# A nanobody against sulfhydrogenase 1 subunit gamma

An arginine stood out on one loop of the site, its positive charge close to a methionine, serines and a cysteine. Neighbouring strands offered leucines, aromatic rings, glutamates and a lysine. This surface belonged to the FAD-binding FR-type domain of sulfhydrogenase 1 subunit gamma from Pyrococcus furiosus.

Target sequence: YALHRVKVLKVYSLTETEKLFLFRFEDPELAEKWTFKPGQFVQLTIPGVGEVPISICSSPMRKGFFELCIRKAGRVTTVVHRLKPGDTVLVRGPYGNGFPV

Starting nanobody: QVQLQESGGGLVQAGGSLRLSCAASGSVSSDDFMGWYRQAPGKQREFVAISEEYFIKYAGSVKGRFTISRDNAKNTVYLQMNSLEPEDTAVYYCNVLGIDGDYWGQGTQVTVSA

In silico complex, binder last:
Amino acid sequence: YALHRVKVLKVYSLTETEKLFLFRFEDPELAEKWTFKPGQFVQLTIPGVGEVPISICSSPMRKGFFELCIRKAGRVTTVVHRLKPGDTVLVRGPYGNGFPV
Amino acid sequence: QVQLQESGGGLVQAGGSLRLSCAASGSVSSDDFMGWYRQAPGKQREFVAISEEYFIKYAGSVKGRFTISRDNAKNTVYLQMNSLEPEDTAVYYCNVLGIDGDYWGQGTQVTVSA
């Protein structure tokens, strides 16, 4: 259940309401051990603002990194869309069952 | 190092179809995002489509008309473009979104005549 520090490395605008974010874990030991299954989600936490569940859209084979496609749909995701490379946020997870096989 | 080569562009009448290909050389994983962007004269480059093994997204203006697909054995991404409109006229660029950097092709011209 621990909150983990992640840094925004890259932000890509896809549509007018959707951005693709690349995150890196700041703790290198955690980066080596943290994993997920395709279709799982994280809780992306912005201190003082809130948190939002977002599906992981990247492959688990890229250890220490994950990507989120985040649609601007409410207060928390509007704040998330203002994040820039170098910003640190918090993440919990992964959660969920993943994609059905 | 990744090199990208687009092909399949050309001149087509409105309502027609084209299929773009983008072959990647070098180290491209099936885990990397590959996609298509386009740039019309005097406009900024805009998103068209992106693909990863478990994730596909389209720009609203092309959804339902364009289909992105991938052949990981050939390190190749495709863009099937149906029901083309004059507003689709642009240079189409393939890209790979990598952890260490982004890679872009030289582009292929698509021209849709009325």
């Amino acid at each position: 259940y621990a909150l983990h520090r992640v840094k925004v490395l890259k932000v890509y605008s896809l549509t007018e309401t959707e951005k693709l974010f690349l995150f890196r874990f700041e703790d290198p030991e955690l980066a080596e051990k943290w994993t997920f299954k395709p279709g799982q989600f994280v809780q992306l936490t912005i201190p003082g603002v809130g948190e939002v569940p977002i599906s992981i859209c990247s492959s688990p084979m890229r250890k220490g990194f994950f990507e989120l496609c985040i649609r601007k749909a409410g207060r928390v995701t509007t704040v998330v869309h203002r994040l820039k490379p170098g910003d640190t946020v918090l993440v919990r997870g992964p959660y969920g069952n993943g994609f059905p096989v | 190092q990744v090199q990208l080569q687009e092909s399949g562009g050309g001149l087509v009448q409105a309502g027609g179809s084209l299929r773009l290909s983008c072959a990647a050389s070098g180290s491209v994983s099936s885990d990397d995002f590959m996609g298509w962007y386009r740039q019309a004269p005097g406009k900024q480059r805009e998103f068209v489509a992106i693909s990863e093994e478990y994730f596909i997204k389209y720009a609203g203006s092309v959804k339902g008309r364009f289909t992105i697909s991938r052949d990981n054995a050939k390190n190749t991404v495709y863009l099937q473009m149906n029901s083309l409109e004059p507003e689709d006229t642009a240079v189409y660029y393939c890209n790979v979104l990598g952890i260490d950097g982004d890679y872009w092709g030289q582009g292929t011209q698509v021209t849709v005549s009325a």

Numbering ran sequentially along each chain, without an antibody scheme. All structures and binding changes here were computer predictions, not laboratory measurements. Each trial altered the nanobody and was compared with the baseline, the best design up to then.

## 1. L97M/G98P

The CDR3 pair L97M/G98P was predicted to strengthen binding and became the baseline. Met97 lay against target Tyr12 as leucine had, and Pro98 kept the backbone hydrogen bond to target Lys10. Binder Gly101 also bonded to Lys10, while binder Asp102 lost its Lys10 salt bridge and Tyr12 hydrogen bond. Proline may have stiffened the loop, but neither substitution could be credited alone.

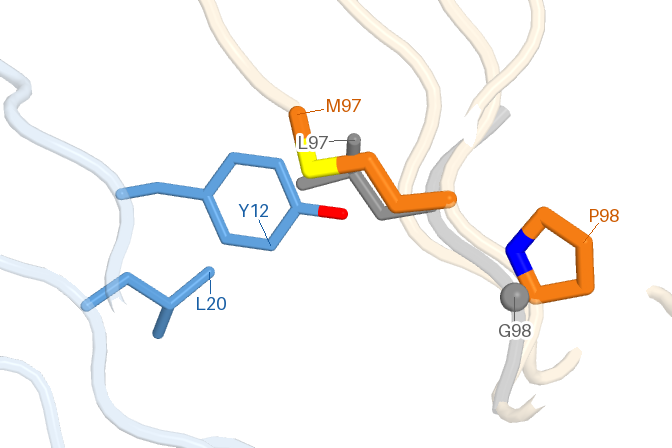
L97M/G98P near target Tyr12 and Leu20, with old side chains gray, new ones orange and target residues blue. Here and below, any dashes link polar atoms that lie close in one sampled model; a bond that most other predictions lack is treated as absent in the text.

## 2. Y54T

Y54T, in CDR2, was expected to hurt. The tyrosine had rested on target Pro38 and Ser59, whereas threonine only grazed target Cys57, apparently too short to replace the ring.

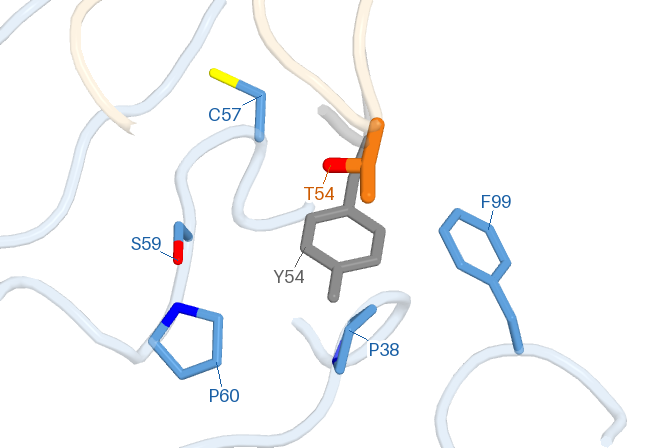
Y54T with target Pro38, Cys57, Ser59, Pro60 and Phe99.

## 3. G101T

G101T, in CDR3, was expected to help and was carried forward. Threonine gave up glycine's backbone bond and hardly reached target Lys10. However, binder Asp102 recovered its bonds to Lys10 and Tyr12, and binder Ile50 met target Leu14, suggesting an indirect benefit.

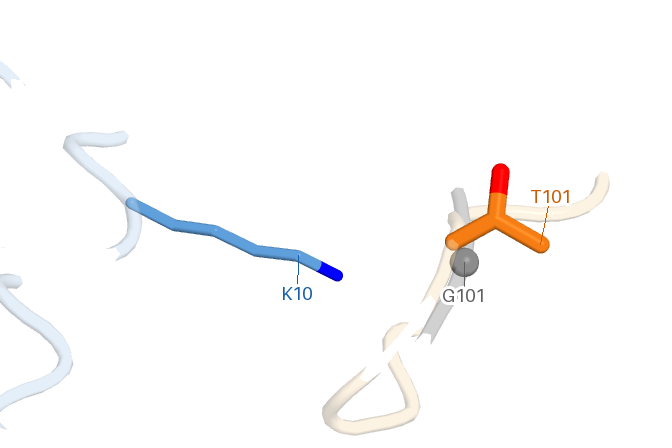
G101T beside target Lys10.

## 4. D31Y/I99T

Together, D31Y/I99T were predicted to weaken binding. In CDR1, Tyr31 still touched target Ser59, Met61 and Arg62 but lacked aspartate's hydrogen bond to Ser59. In CDR3, Thr99 kept target Phe65 and met Leu22, yet lost isoleucine's Arg62 contact and backbone bond to Lys10. Either substitution could have been responsible.

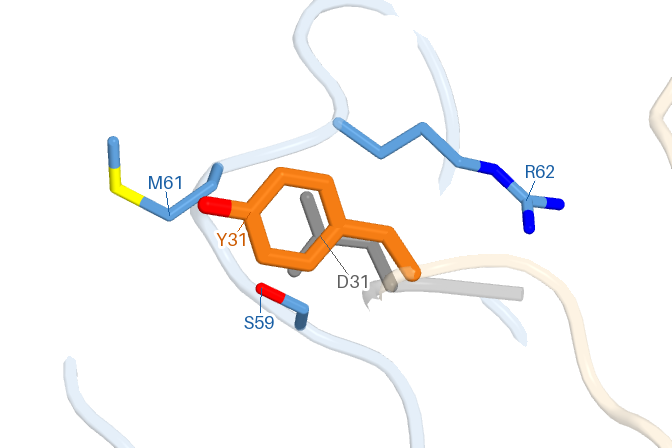
D31Y with target Ser59, Met61 and Arg62.

## 5. M97L

The reversion M97L left predicted binding about the same, so methionine stayed. Both hydrophobic side chains leaned on target Tyr12, which hinted that the first trial's gain owed more to proline.

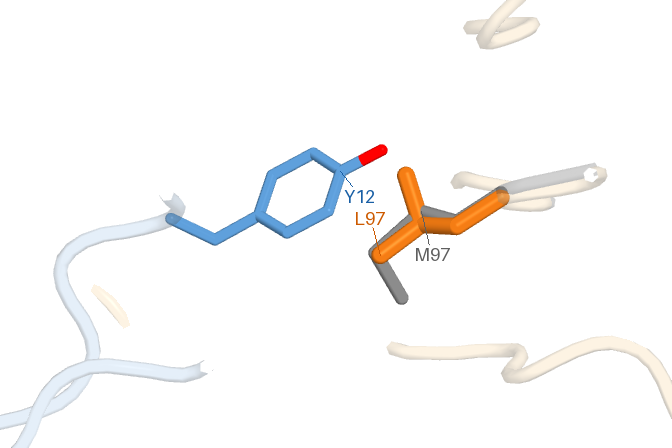
M97L beside target Tyr12.

## 6. E52L

E52L, in CDR2, was predicted to strengthen binding and joined the baseline. Glutamate had touched target Ser58 and Ser59 and hydrogen-bonded to the latter's backbone. Leucine touched only Ser58, and binder Ile50 left target Leu14. These losses did not explain the gain; perhaps leucine avoided the cost of stripping water from a charge.

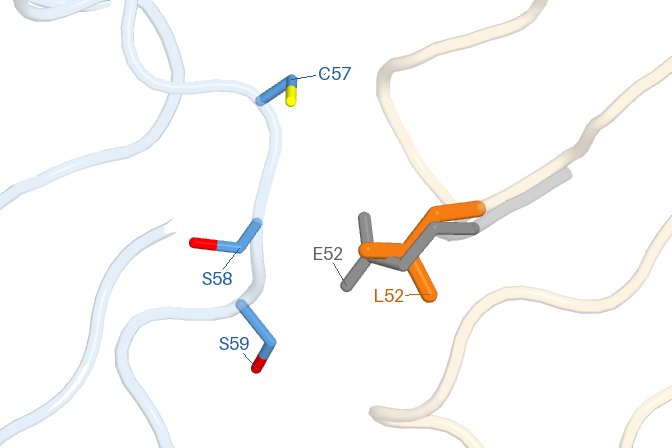
E52L with target Cys57, Ser58 and Ser59.

## 7. L52D/D102S

L52D/D102S was expected to hurt badly, and the complex could no longer be placed reliably. The pair put a charge where leucine had met target Ser58 and removed the carboxylate that held target Lys10 and Tyr12. Their separate costs remained unknown.

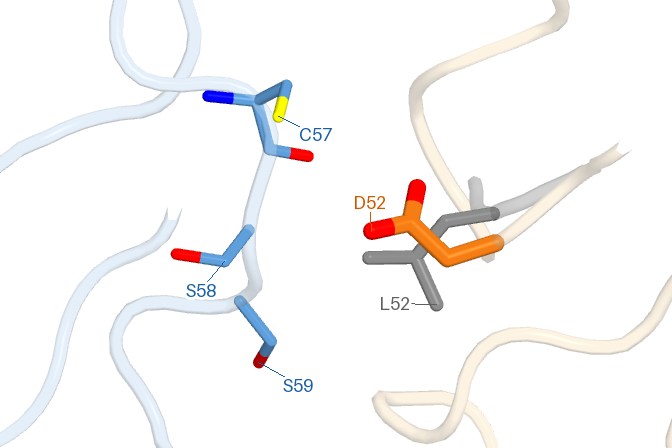
L52D laid onto the earlier design's pose, with target Cys57, Ser58 and Ser59.

## 8. M97R

With M97R, binding was predicted to weaken. Arginine retained methionine's contact with target Tyr12, hydrogen-bonded to it and formed a salt bridge with target Glu67. Elsewhere, though, binder Asp32 lost its salt bridge to target Arg62, Phe33 left target Leu20, and Pro98 released target Lys10. The new bonds apparently did not repay that disruption.

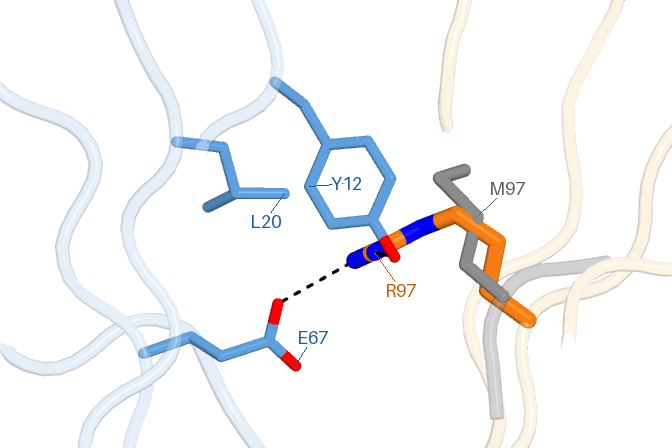
M97R with target Tyr12, Leu20 and Glu67.

## 9. D32N/I99T

D32N/I99T was predicted to weaken binding sharply. In CDR1, neutral Asn32 found no lasting partner where aspartate had paired with target Arg62. Thr99 made backbone bonds to target Lys10 and Tyr12 but lost isoleucine's packing against Arg62 and Phe65, and binder Pro98 lost its Lys10 bond. Both substitutions loosened the hold on Arg62, a plausible shared cause.

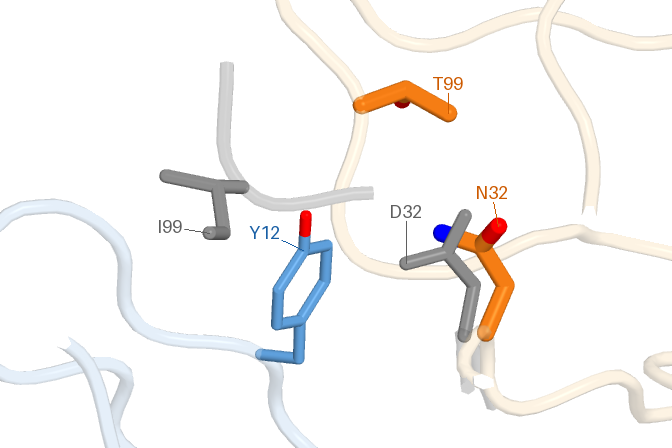
D32N/I99T near target Tyr12, with the old binder laid onto the new pose.

## 10. L52F/F55I

The CDR2 pair L52F/F55I was expected to hurt severely. Leu52 had met target Ser58, and Phe55 had covered target Cys57 and Cys69, but the variant had no dependable pose. Added bulk at 52, the missing ring at 55, or both may have spoiled the fit.

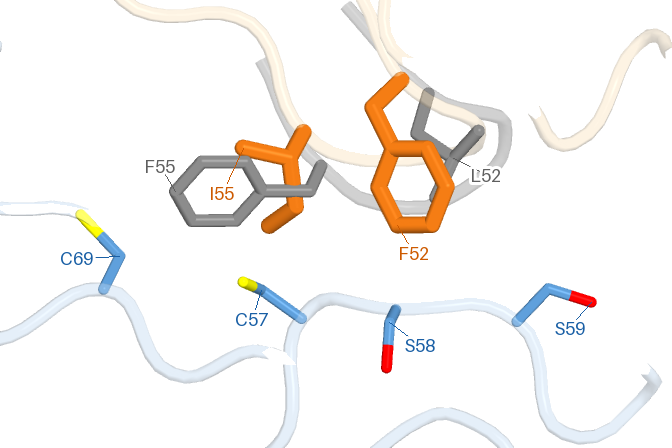
L52F/F55I with target Cys57, Ser58, Ser59 and Cys69.

## 11. I99E

I99E brought a large predicted weakening and left the binding arrangement uncertain. Isoleucine had nestled against target Arg62 and Phe65, its backbone bonded to Lys10. Although glutamate might seem a natural partner for those positive residues, this spot appeared to prefer a hydrophobic side chain.

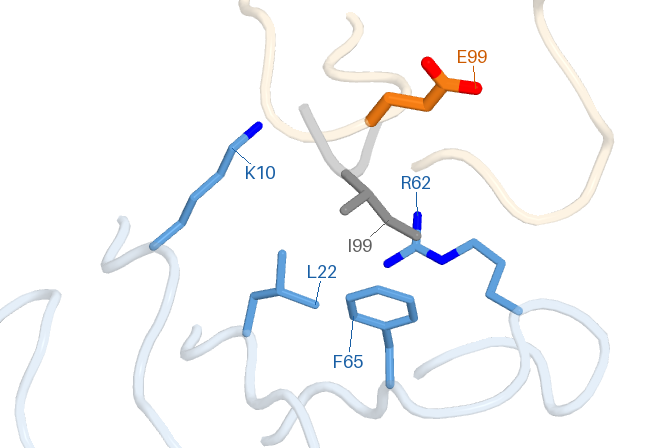
I99E laid onto the earlier design's pose, with target Lys10, Leu22, Arg62 and Phe65.

## 12. F33N

F33N, in CDR1, was expected to hurt. Phenylalanine had spanned target Leu20, Cys57, Ser58 and Glu67; asparagine offered only a hydrogen bond to Glu67. Binder Leu52 shifted onto Leu20 and Cys57, and the Asp32 salt bridge to target Arg62 disappeared. A small polar group seemed a poor replacement for broad packing.

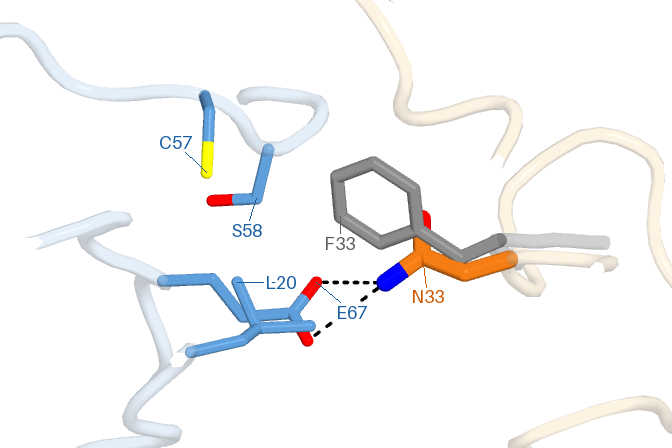
F33N with target Leu20, Cys57, Ser58 and Glu67.

## 13. L52R

For L52R, the prediction was much weaker binding. Arginine kept leucine's contact with target Ser58, added Ser59, and hydrogen-bonded to the backbone of Cys57 and Ser58. Binder Asp32 nevertheless lost target Arg62. As with glutamate, hydrogen bonds here may not have paid for confining a charge.

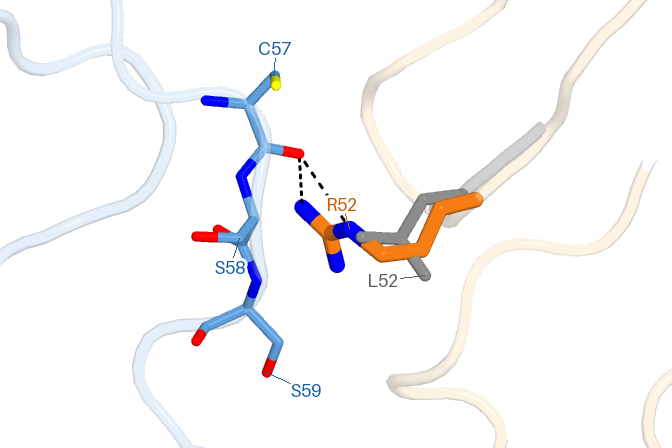
L52R with target Cys57, Ser58 and Ser59.

## 14. F55P

F55P was expected to hurt greatly. Proline made no consistent contact where phenylalanine had covered target Cys57 and Cys69. Binder Leu52 moved toward target Leu20 and Cys69, and Asp32 parted from target Arg62. Besides removing the aromatic surface, proline may have distorted CDR2.

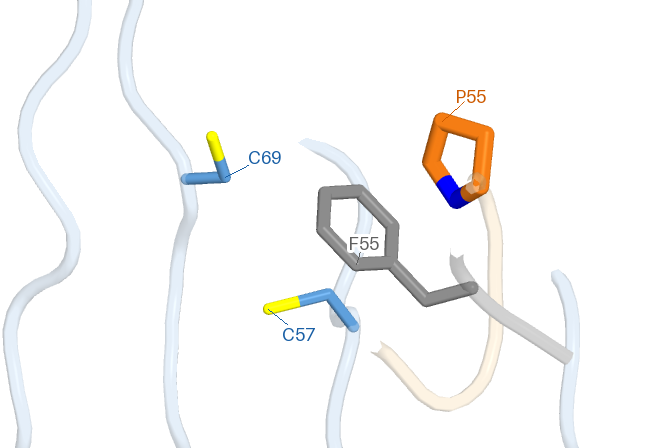
F55P with target Cys57 and Cys69.

## 15. D31R

D31R was predicted to weaken binding. Arginine kept aspartate's packing against target Ser59, Met61 and Arg62 and made a backbone bond to Arg62. Like tyrosine earlier, however, it lacked the Ser59 hydrogen bond, and its positive charge probably sat poorly beside Arg62.

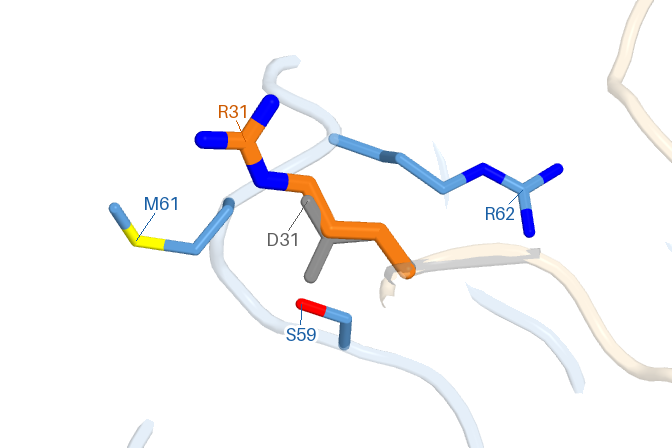
D31R with target Ser59, Met61 and Arg62.

## 16. D31I

D31I was expected to hurt heavily, with no trustworthy pose emerging. Isoleucine's side chain could neither reproduce aspartate's hydrogen bond to target Ser59 nor complement Arg62. The contacts did not reveal why it fared worse than arginine.

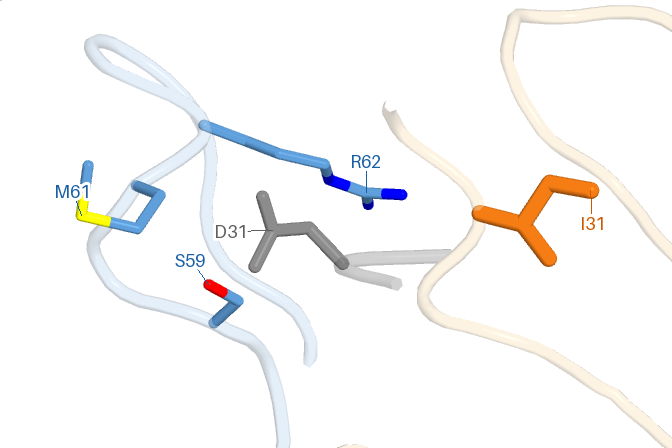
D31I laid onto the earlier design's pose, with target Ser59, Met61 and Arg62.

## 17. F33R/D100E

Combining F33R/D100E was predicted to weaken binding markedly. Arg33 traded phenylalanine's packing for a salt bridge with target Glu67, but approached the like charge of target Arg62, which binder Asp32 no longer held. In CDR3, Glu100 merely brushed target Lys10, as aspartate had. Position 33 was thus the likelier cause, though this substitution was never tested alone.

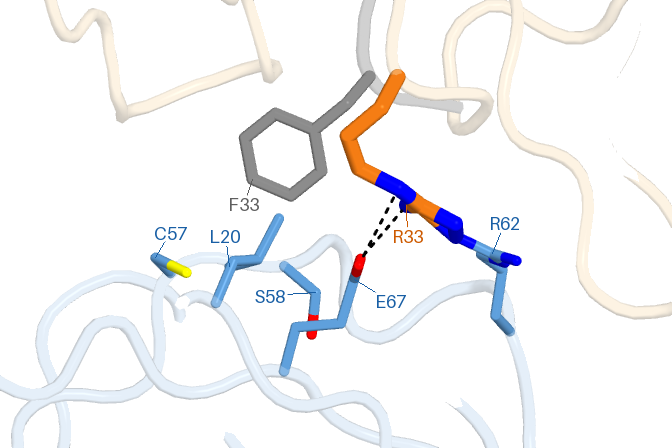
F33R with target Leu20, Cys57, Ser58, Arg62 and Glu67.

## 18. F55M

F55M was expected to hurt. Methionine still reached target Cys57 and Cys69, while binder Ile50 gained target Leu14 and binder Lys57 gained Cys69. The contacts therefore did not explain the decline; a flat, rigid ring may simply have fitted better.

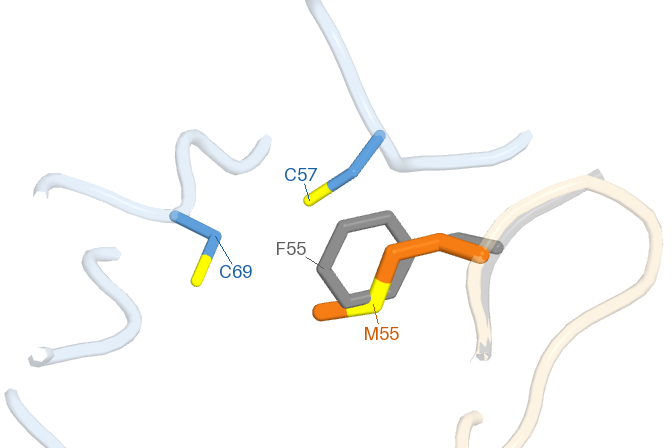
F55M with target Cys57 and Cys69.

## What the target wanted

The best design came from trial 6 and carried E52L/L97M/G98P/G101T. It was predicted to bind far better than the start, with a confidently modelled interface.

Final nanobody: QVQLQESGGGLVQAGGSLRLSCAASGSVSSDDFMGWYRQAPGKQREFVAISLEYFIKYAGSVKGRFTISRDNAKNTVYLQMNSLEPEDTAVYYCNVMPIDTDYWGQGTQVTVSA

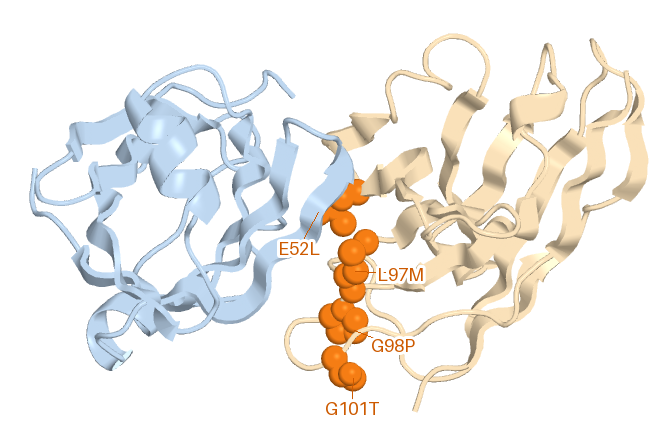
The final complex, with the target pale blue, the binder pale orange and side chains differing from the start as orange spheres.

The predictions favored aromatic packing: binder Phe33 across target Leu20, Cys57, Ser58 and Glu67, Tyr54 against target Pro38 and Phe99, and Phe55 over the cysteines. Aliphatic side chains suited position 52 (leucine, by target Ser58), 97 (methionine or leucine, on Tyr12) and 99 (isoleucine, against Arg62 and Phe65). Pro98 and Thr101 probably helped by shaping CDR3.

Binder aspartates supplied polar anchors: Asp31 to target Ser59, Asp32 to Arg62, and Asp102 to Lys10 and Tyr12, although only Asp31 was varied alone. Binder Phe47 on target Leu14 and Thr15, and binder Lys57 paired with target Glu18, went untested.

The predictions argued against replacing those aromatic rings or Asp31, and against charges at 33, 52, 97 or 99. New polar bonds were a poor trade when they came at the cost of packing or the salt bridge to target Arg62.